# An antibody Fv against a Streptomyces response regulator

The target was a response regulator transcription factor from Streptomyces.

Target sequence: MSHREIEVVRLLAEGRSNRAIAEALYLSEATVKTHLVRVHRKLRVDNRAAAVSAAVRRGLLELT

Starting Fv, with heavy and light chains each numbered sequentially: VH: QVQLVQSGAEVKKPGSSVKVSCKASGGSFSKYAFSWVRQAPGQGLEYLGWIIPILDTTKYNEKFKGRVTITADKSTSTAYMELSSLRSEDTAVYYCARRGFSRLDPGNGLAYWGQGTMVTVSS VL: DVVMTQSPLSLPVTLGQPASISCRSSQSLDDGDGDYYLYWFQQRPGQSPRRLIYKVSNRDSGVPDRFSGSGSGTDFTLKISRVEAEDVGVYYCMQEIDPPLTFGQGTKLEIK

Co-folded model of the target and the binder:
């Protein structure tokens, strides 16, 4: 996953909405949705909770 | 140093259940995935499922979905695997395993393994 | 499920000679960014599995440099440049790209 995609997943893990993620990263909501489609494809998942879990399990995301 | 210590061997009757424990030490517990893998005598490795305690999420191998339950107790740093409706073919060594750290111990996968727990199912 | 197929399943080797174990997956193991989620484990007689190699070619700490991994796509190889007596055991490949995690059947390495 790209650096930007990892940042999106980290904010997902904090429970943030697409709008909140877009605001935090200075992106449009449309751009956040595009990143999430790519994230779901690369992690082979179909929902947000599964994306966070897969990223943690694969060592792409370290929770605090 | 991460260590995984499992509960002792068990002998069970068909139709009963078994619950195996896996106590983790030497690192944080709740933020890492813990997986369960079994090995029947003379056979290969078979994955059962995993848990990430801080997320309270599990994923099971569909082969075992109706019979396997994986839980964790964060206060004791212990993961559990329970297999119900035991059959003779469930006789195996059951292992717990944890992924490695990304920063200090690079890599993922099943980096740390418990010593295994022999579960024998016999009449 | 991703099927992992190892060959050979039995590998008798003379001490000091090289050994090679093949692992083939039913799907590509990459995440679309060139990272391959393929792992190798060694299980010595009577012991728990031990990870040797993570993500195709990265040796774990304490693993001798005579062990090496390579491959891409669906074809992967574990090599031992010079087999030693302590290398006796069963070797497994595993994929971590798509749950459930799946292992190859295992390759039993024995000294002739």
């Amino acid at each position: 996953m790209s650096h930007r995609e990892i940042e999106v997943v980290r904010l997902l893990a904090e429970g943030r909405s697409n709008r909140a993620i877009a605001e935090a990263l200075y992106l449009s909501e449309a751009t956040v949705k595009t990143h999430l489609v790519r994230v779901h494809r690369k992690l082979r998942v179909d929902n947000r909770a599964a994306a966070v879990s897969a990223a943690v399990r694969r060592g792409l995301l370290e929770l605090t | 140093q991460v260590q995984l210590v499992q509960s002792g061997a068990e002998v069970k009757k068909p139709g009963s259940s078994v619950k195996v424990s896996c106590k983790a030490s030497g690192g944080s517990f709740s933020k890492y995935a813990f997986s369960w893998v079994r090995q029947a005598p003379g056979q290969g490795l078979e994955y059962l499922g995993w848990i990430i305690p801080i997320l309270d999420t599990t994923k099971y191998n569909e082969k075992f979905k109706g019979r396997v339950t994986i839980t964790a107790d964060k206060s004791t740093s212990t993961a559990y695997m329970e297999l119900s409706s035991l059959r003779s073919e469930d006789t195996a060594v059951y292992y717990c395993a944890r992924r490695g750290f990304s920063r200090l111990d690079p890599g993922n996968g099943l980096a740390y393994w418990g010593q295994g727990t022999m579960v024998t199912v016999s009449s | 499920d991703v099927v992992m197929t190892q060959s050979p399943l039995s590998l008798p080797v003379t001490l000091g000679q090289p050994a090679s174990i093949s692992c083939r997956s039913s799907q590509s193991l990459d995440d679309g960014d060139g990272d391959y989620y393929l792992y190798w484990f060694q299980q010595r007689p009577g012991q728990s599995p031990r990870r040797l190699i993570y993500k195709v070619s990265n040796r774990d700490s304490g693993v001798p440099d005579r062990f090496s991994g390579s491959g891409s796509g669906t074809d992967f190889t574990l090599k031992i440049s010079r087999v030693e007596a302590e290398d006796v055991g069963v070797y497994y490949c595993m994929q971590e790209i798509d749950p459930p995690l799946t292992f190859g059947q295992g390759t039993k390495l024995e000294i002739k």

All structures and effects on binding were computed, and none was tested by experiment.

## Light CDR1

The first variant had lysine in place of light Asp31, which grazed target Met1, Lys42 and Arg58, and glycine in place of light Tyr37, which lay against Arg58. Computed binding went down from the starting design. No reliable pose emerged, and the effects of reversing a charge and removing a ring could not be separated.

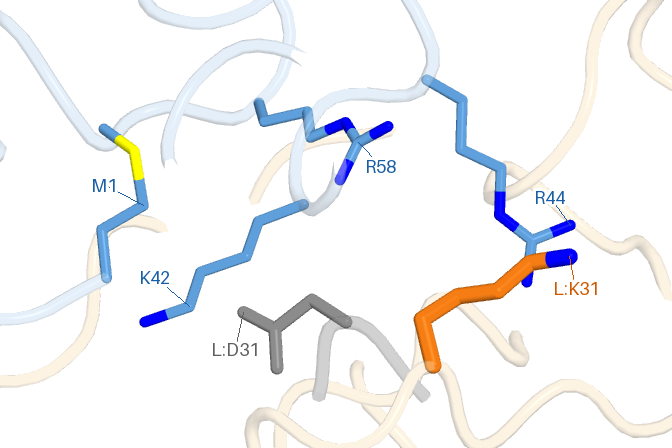
Lysine (orange) in place of light Asp31 (gray), overlaid on the earlier pose, with target Met1, Lys42, Arg44 and Arg58 (blue). Only one of the repeated predictions is pictured each time, with dashes for its possible hydrogen bonds; the text goes by what most predictions agree on, which may be fewer bonds.

Tryptophan in place of heavy Arg103, which brushed target Glu62, came with asparagine in place of light Asp33. That aspartate, though near target Glu5, had hydrogen-bonded to the Met1 backbone and formed a salt bridge with Lys42. The pair brought a predicted loss. The pose was uncertain, so loss of the salt bridge was only a possible cause.

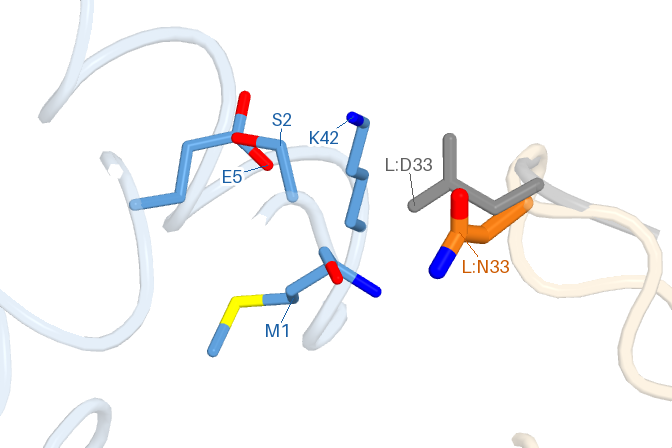
Asparagine in place of light Asp33, overlaid on the earlier pose, with target Met1, Ser2, Glu5 and Lys42.

Glutamate was put in place of light Gln27, a hydrogen-bond partner of target Arg44. Predicted affinity hardly moved, and the starting design remained the current lead. The glutamate formed a salt bridge with Arg44, and heavy Phe101 met target Leu61. The cost of desolvating the charges may have offset their attraction.

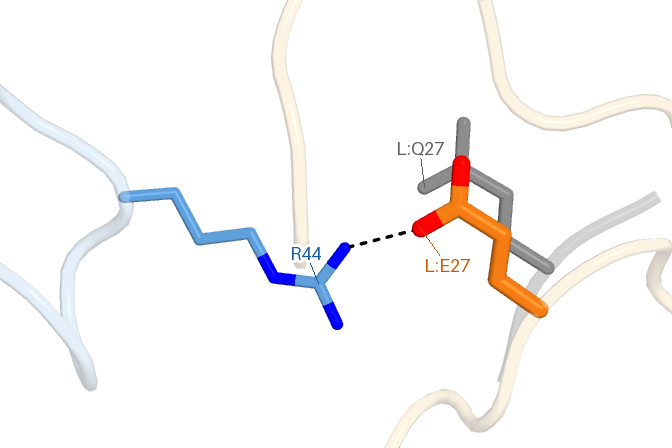
Glutamate in place of light Gln27, with target Arg44.

Lysine in place of light Asp31, at the fringe of target Met1, Lys42 and Arg58, was then tried alone. This variant was inferior by the score. Its contacts could not be modeled with confidence, but a positive charge plausibly sat poorly beside the target's lysine and arginine.

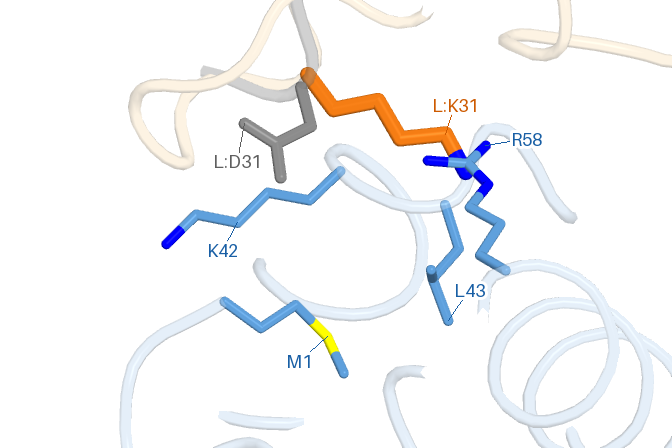
Lysine in place of light Asp31, overlaid on the earlier pose, with target Met1, Lys42, Leu43 and Arg58.

## The CDR3 loops around target Arg57

Glutamine went in place of heavy Arg99, which had rested against target Val56, Arg57 and Gly59. Computed binding went up sharply, making this variant the current lead. The glutamine still touched Val56 and hydrogen-bonded to the backbone of Val56 and Arg57, although heavy Ala33 lost contact with Arg57. A neutral amide probably satisfied the backbone while removing positive charge from a basic neighborhood.

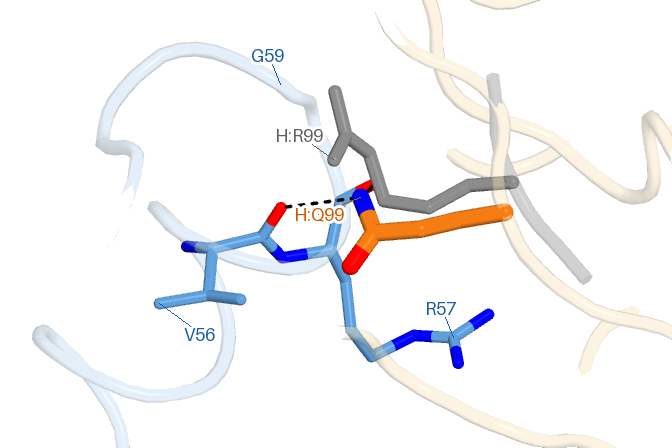
Glutamine in place of heavy Arg99, with target Val56, Arg57 and Gly59.

The next mutation was glutamate in place of light Pro99, which had no consistent target contact. The score was essentially level, and the mutation was not retained. Salt bridges appeared between the glutamate and target Arg57, and between light Asp98 and target Arg44, while heavy Ala33 and light Leu101 met Arg57. These added contacts left the flat result unexplained.

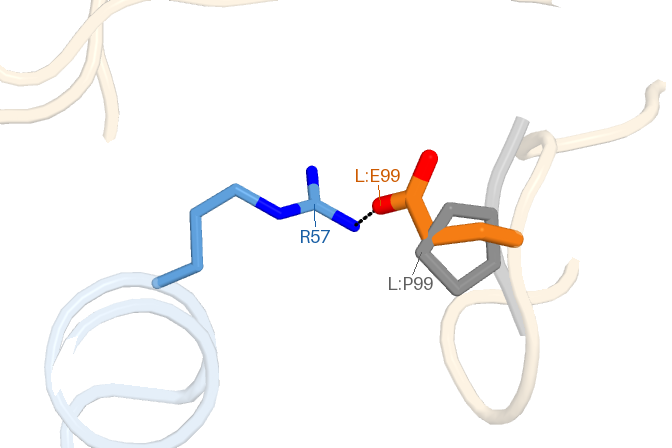
Glutamate in place of light Pro99, with target Arg57.

One variant combined glutamate in place of heavy Gln99, asparagine in place of heavy Gly107 and threonine in place of light Ile97. The glutamine had held the target backbone, the glycine had skimmed target Gly59, and the isoleucine had touched target Arg44 and bonded through its own backbone to Arg58. A large predicted loss followed. The Fv adopted a different pose, with the glutamate paired with target Arg44 and Arg58, the asparagine meeting Lys42 and Arg44, and the threonine just reaching Arg41. These contacts apparently could not replace the original arrangement.

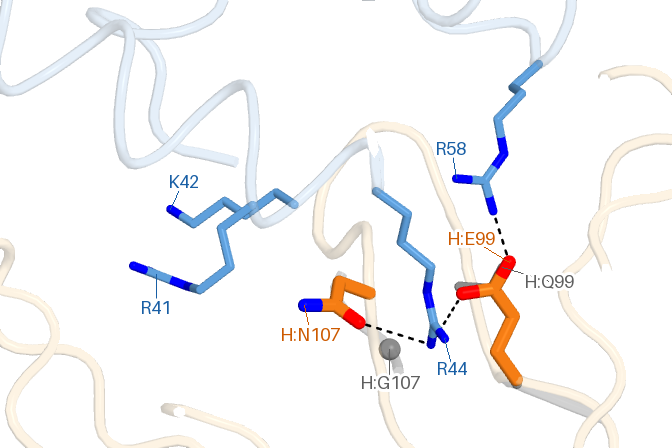
Glutamate in place of heavy Gln99 and asparagine in place of heavy Gly107, with the earlier binder overlaid on the variant's pose beside target Arg41, Lys42, Arg44 and Arg58.

Valine in place of heavy Ile52, which contacted target Ser53 and Val56, was joined by asparagine in place of heavy Gln99 and, again, threonine in place of light Ile97. Predicted affinity decreased greatly. No dependable pose was found. The smaller side chains may have fallen short of their partners, but none could be singled out.

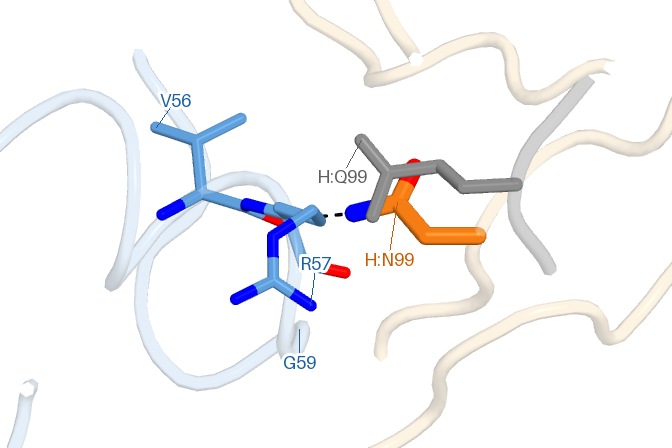
Asparagine in place of heavy Gln99, with target Val56, Arg57 and Gly59.

Serine went in place of heavy Asn108, which touched target Arg58 and bonded to its backbone, and aspartate in place of light Glu96, a salt-bridge partner of target Arg57. Superior by the score, this variant became the current lead. The serine stayed against Arg58 but bonded to the Arg57 backbone, the aspartate kept the bridge, and heavy Ala33 regained contact with Arg57. Either shorter side chain, or both, may have allowed a closer fit.

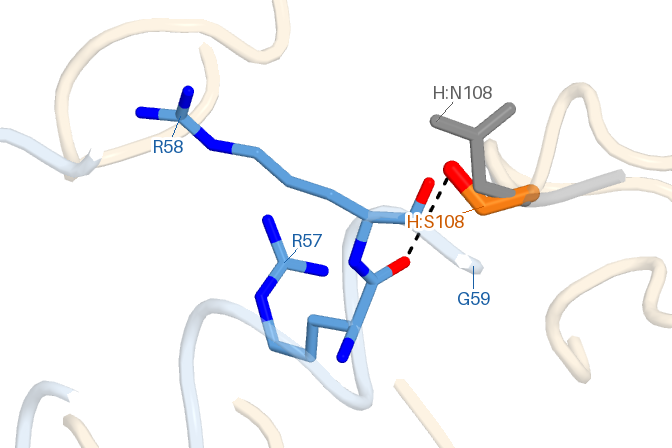
Serine in place of heavy Asn108, with target Arg57, Arg58 and Gly59.

## The flanks at target Leu63 and Arg44

Phenylalanines in place of heavy Tyr32 and Leu55 accompanied tyrosine in place of light Asp98. The old residues had, respectively, grazed target Glu62 and leaned on Leu63 and Arg44. Computed binding went down steeply. Heavy Phe32 found no stable partner, heavy Phe55 touched target Val52 and Leu63, and light Tyr98 stayed on Arg44. Heavy Lys31 traded its salt bridge with target Glu62 for a bond to the Thr64 backbone, and light Gln27 and Ser28 lost their bonds to Arg44. Added bulk may have disturbed these polar contacts.

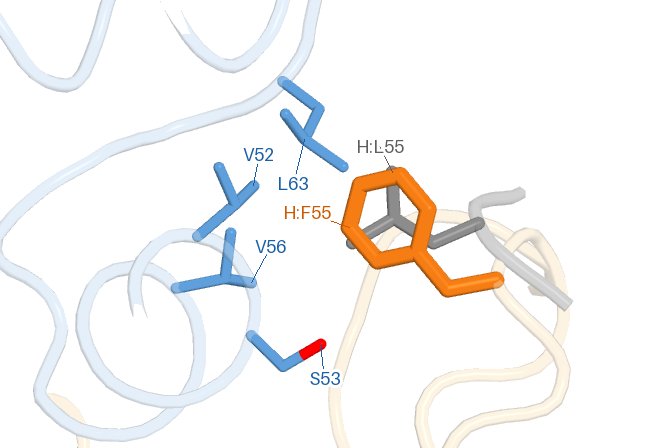
Phenylalanine in place of heavy Leu55, with target Val52, Ser53, Val56 and Leu63.

Next came glutamine in place of light Asp31, loosely adjoining target Met1, Lys42 and Arg58, and lysine in place of light Ile97, which lay against Arg44 and Arg58. The variant was far inferior by the score. The glutamine remained peripheral, while the lysine kept the backbone bond to Arg58 but brought positive charge near Arg44. Repulsion might explain why light Gln27, Ser28 and Asp30 all released that arginine.

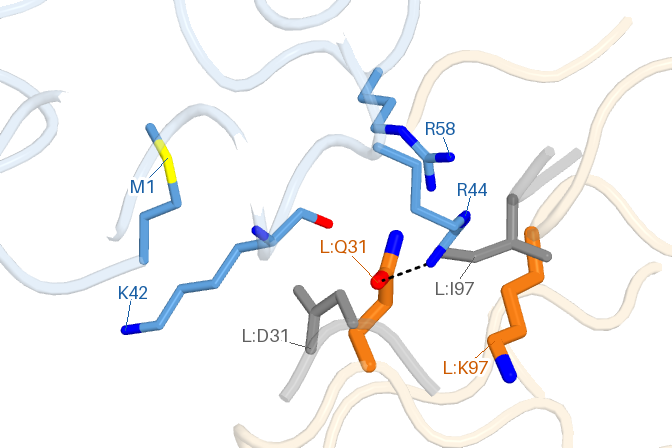
Lysine in place of light Ile97 and glutamine in place of light Asp31, with target Met1, Lys42, Arg44 and Arg58.

## Side chains and backbone from target Val56 to Arg58

Tyrosine in place of heavy Trp50 was combined with glutamine in place of heavy Ser108 and valine in place of light Asp96. All three old residues had engaged target Arg57, by packing, hydrogen bond and salt bridge respectively. The predicted loss was large. The tyrosine kept Arg57 but lost the tryptophan's contact with target Ser53, the glutamine made no lasting contact, and valine could form no bridge. Any of these losses could have contributed.

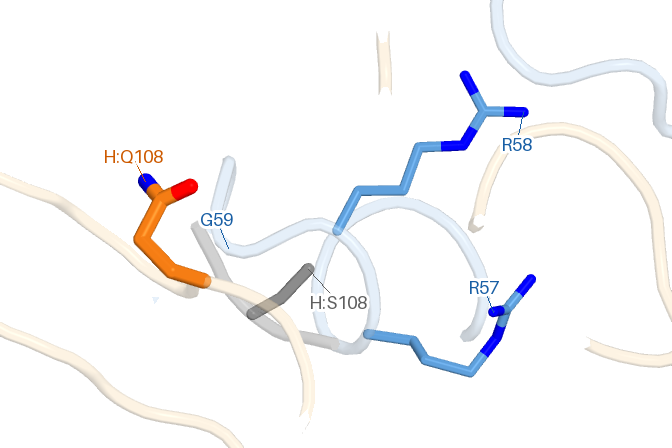
Glutamine in place of heavy Ser108, with target Arg57, Arg58 and Gly59.

Methionine was tried alone in place of heavy Gln99, which bonded to the backbone of target Val56 and Arg57. Predicted affinity decreased sharply. Methionine touched both residues but formed neither hydrogen bond. Since the two side chains are similar in size, this suggested that the amide mattered more than filling the space.

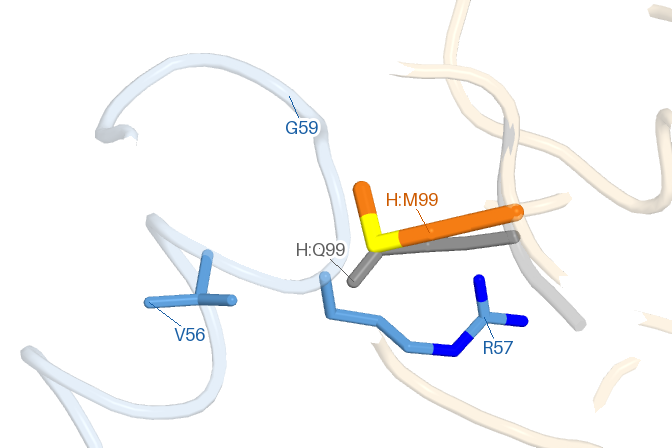
Methionine in place of heavy Gln99, with target Val56, Arg57 and Gly59.

Glutamates in place of light Ser28 and Pro99 came with glycine in place of light Leu101. The serine's backbone had bonded to target Arg44, the proline lacked a regular partner, and the leucine had brushed target Arg57. A predicted gain made this the current lead. Light Glu28 kept the backbone bond and light Gly101 had no firm contact, while Arg57 gained a salt bridge from light Glu99 and a hydrogen bond from heavy Tyr47. Light Glu99 alone had made little difference in an earlier lead, so removing the leucine may have made room around Arg57, though no variant isolated this.

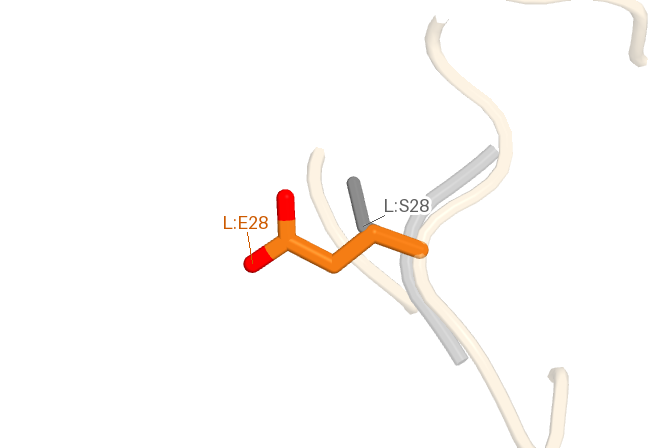
Glutamate in place of light Ser28, with no target residue near enough to be drawn.

Glutamine went in place of heavy Trp50, which covered target Ser53 and Arg57, and tyrosine in place of heavy Gln99, the partner of the target backbone. Computed binding went far down. The glutamine scarcely reached Arg57, and the tyrosine lay against it without the backbone bonds. Heavy Ala33 and Tyr47 lost Arg57 and heavy Phe101 lost target Val56, suggesting a wider loosening.

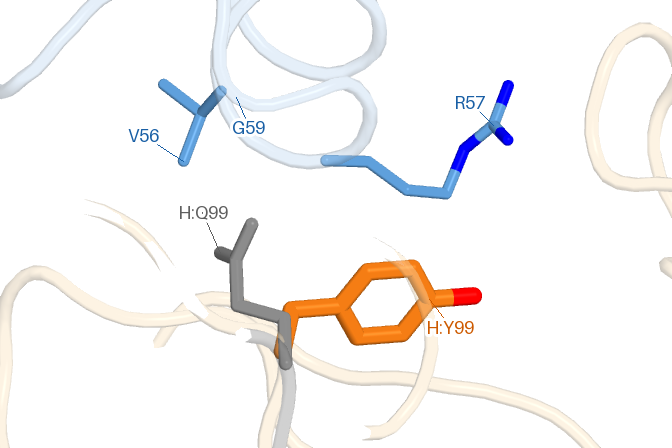
Tyrosine in place of heavy Gln99, with target Val56, Arg57 and Gly59.

## The interface as a whole

The best design carried heavy Gln99 and Ser108 with light Glu28, Asp96, Glu99 and Gly101. It showed a large predicted gain over the start, with a confidently modeled interface.

Final sequence: VH: QVQLVQSGAEVKKPGSSVKVSCKASGGSFSKYAFSWVRQAPGQGLEYLGWIIPILDTTKYNEKFKGRVTITADKSTSTAYMELSSLRSEDTAVYYCARQGFSRLDPGSGLAYWGQGTMVTVSS VL: DVVMTQSPLSLPVTLGQPASISCRSSQELDDGDGDYYLYWFQQRPGQSPRRLIYKVSNRDSGVPDRFSGSGSGTDFTLKISRVEAEDVGVYYCMQDIDEPGTFGQGTKLEIK

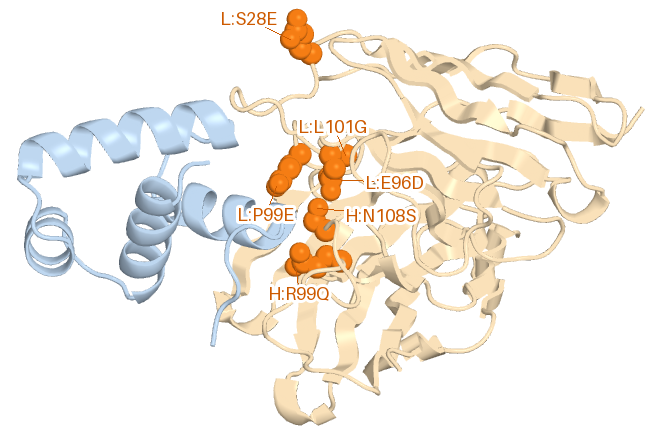
The final complex, with the target pale blue, the binder pale orange and side chains that differ from the start as orange spheres.

The predictions favored a binder that surrounded target Arg57. The clearest preference was for glutamine at heavy 99, bonding to the backbone of target Val56 and Arg57. Support for the other positions came from combined mutations: a broad aromatic ring at heavy 50, a small polar residue at heavy 108, and carboxylates at light 96 and 99 alongside glycine at light 101.

On the flanks, the favored design kept aliphatic heavy Ile52 and Leu55 against target Val56 and Leu63, and light Ile97 against Arg44 and Arg58. It also retained the light CDR1 hydrogen bonds to Arg44 and the salt bridges from light Asp33 to target Lys42 and heavy Lys31 to target Glu62.

The predictions disfavored positive charge near the target's basic residues, loss of the backbone bonds from heavy 99 and, less certainly, extra aromatic bulk on the flanks. An added salt bridge did not by itself ensure higher predicted affinity.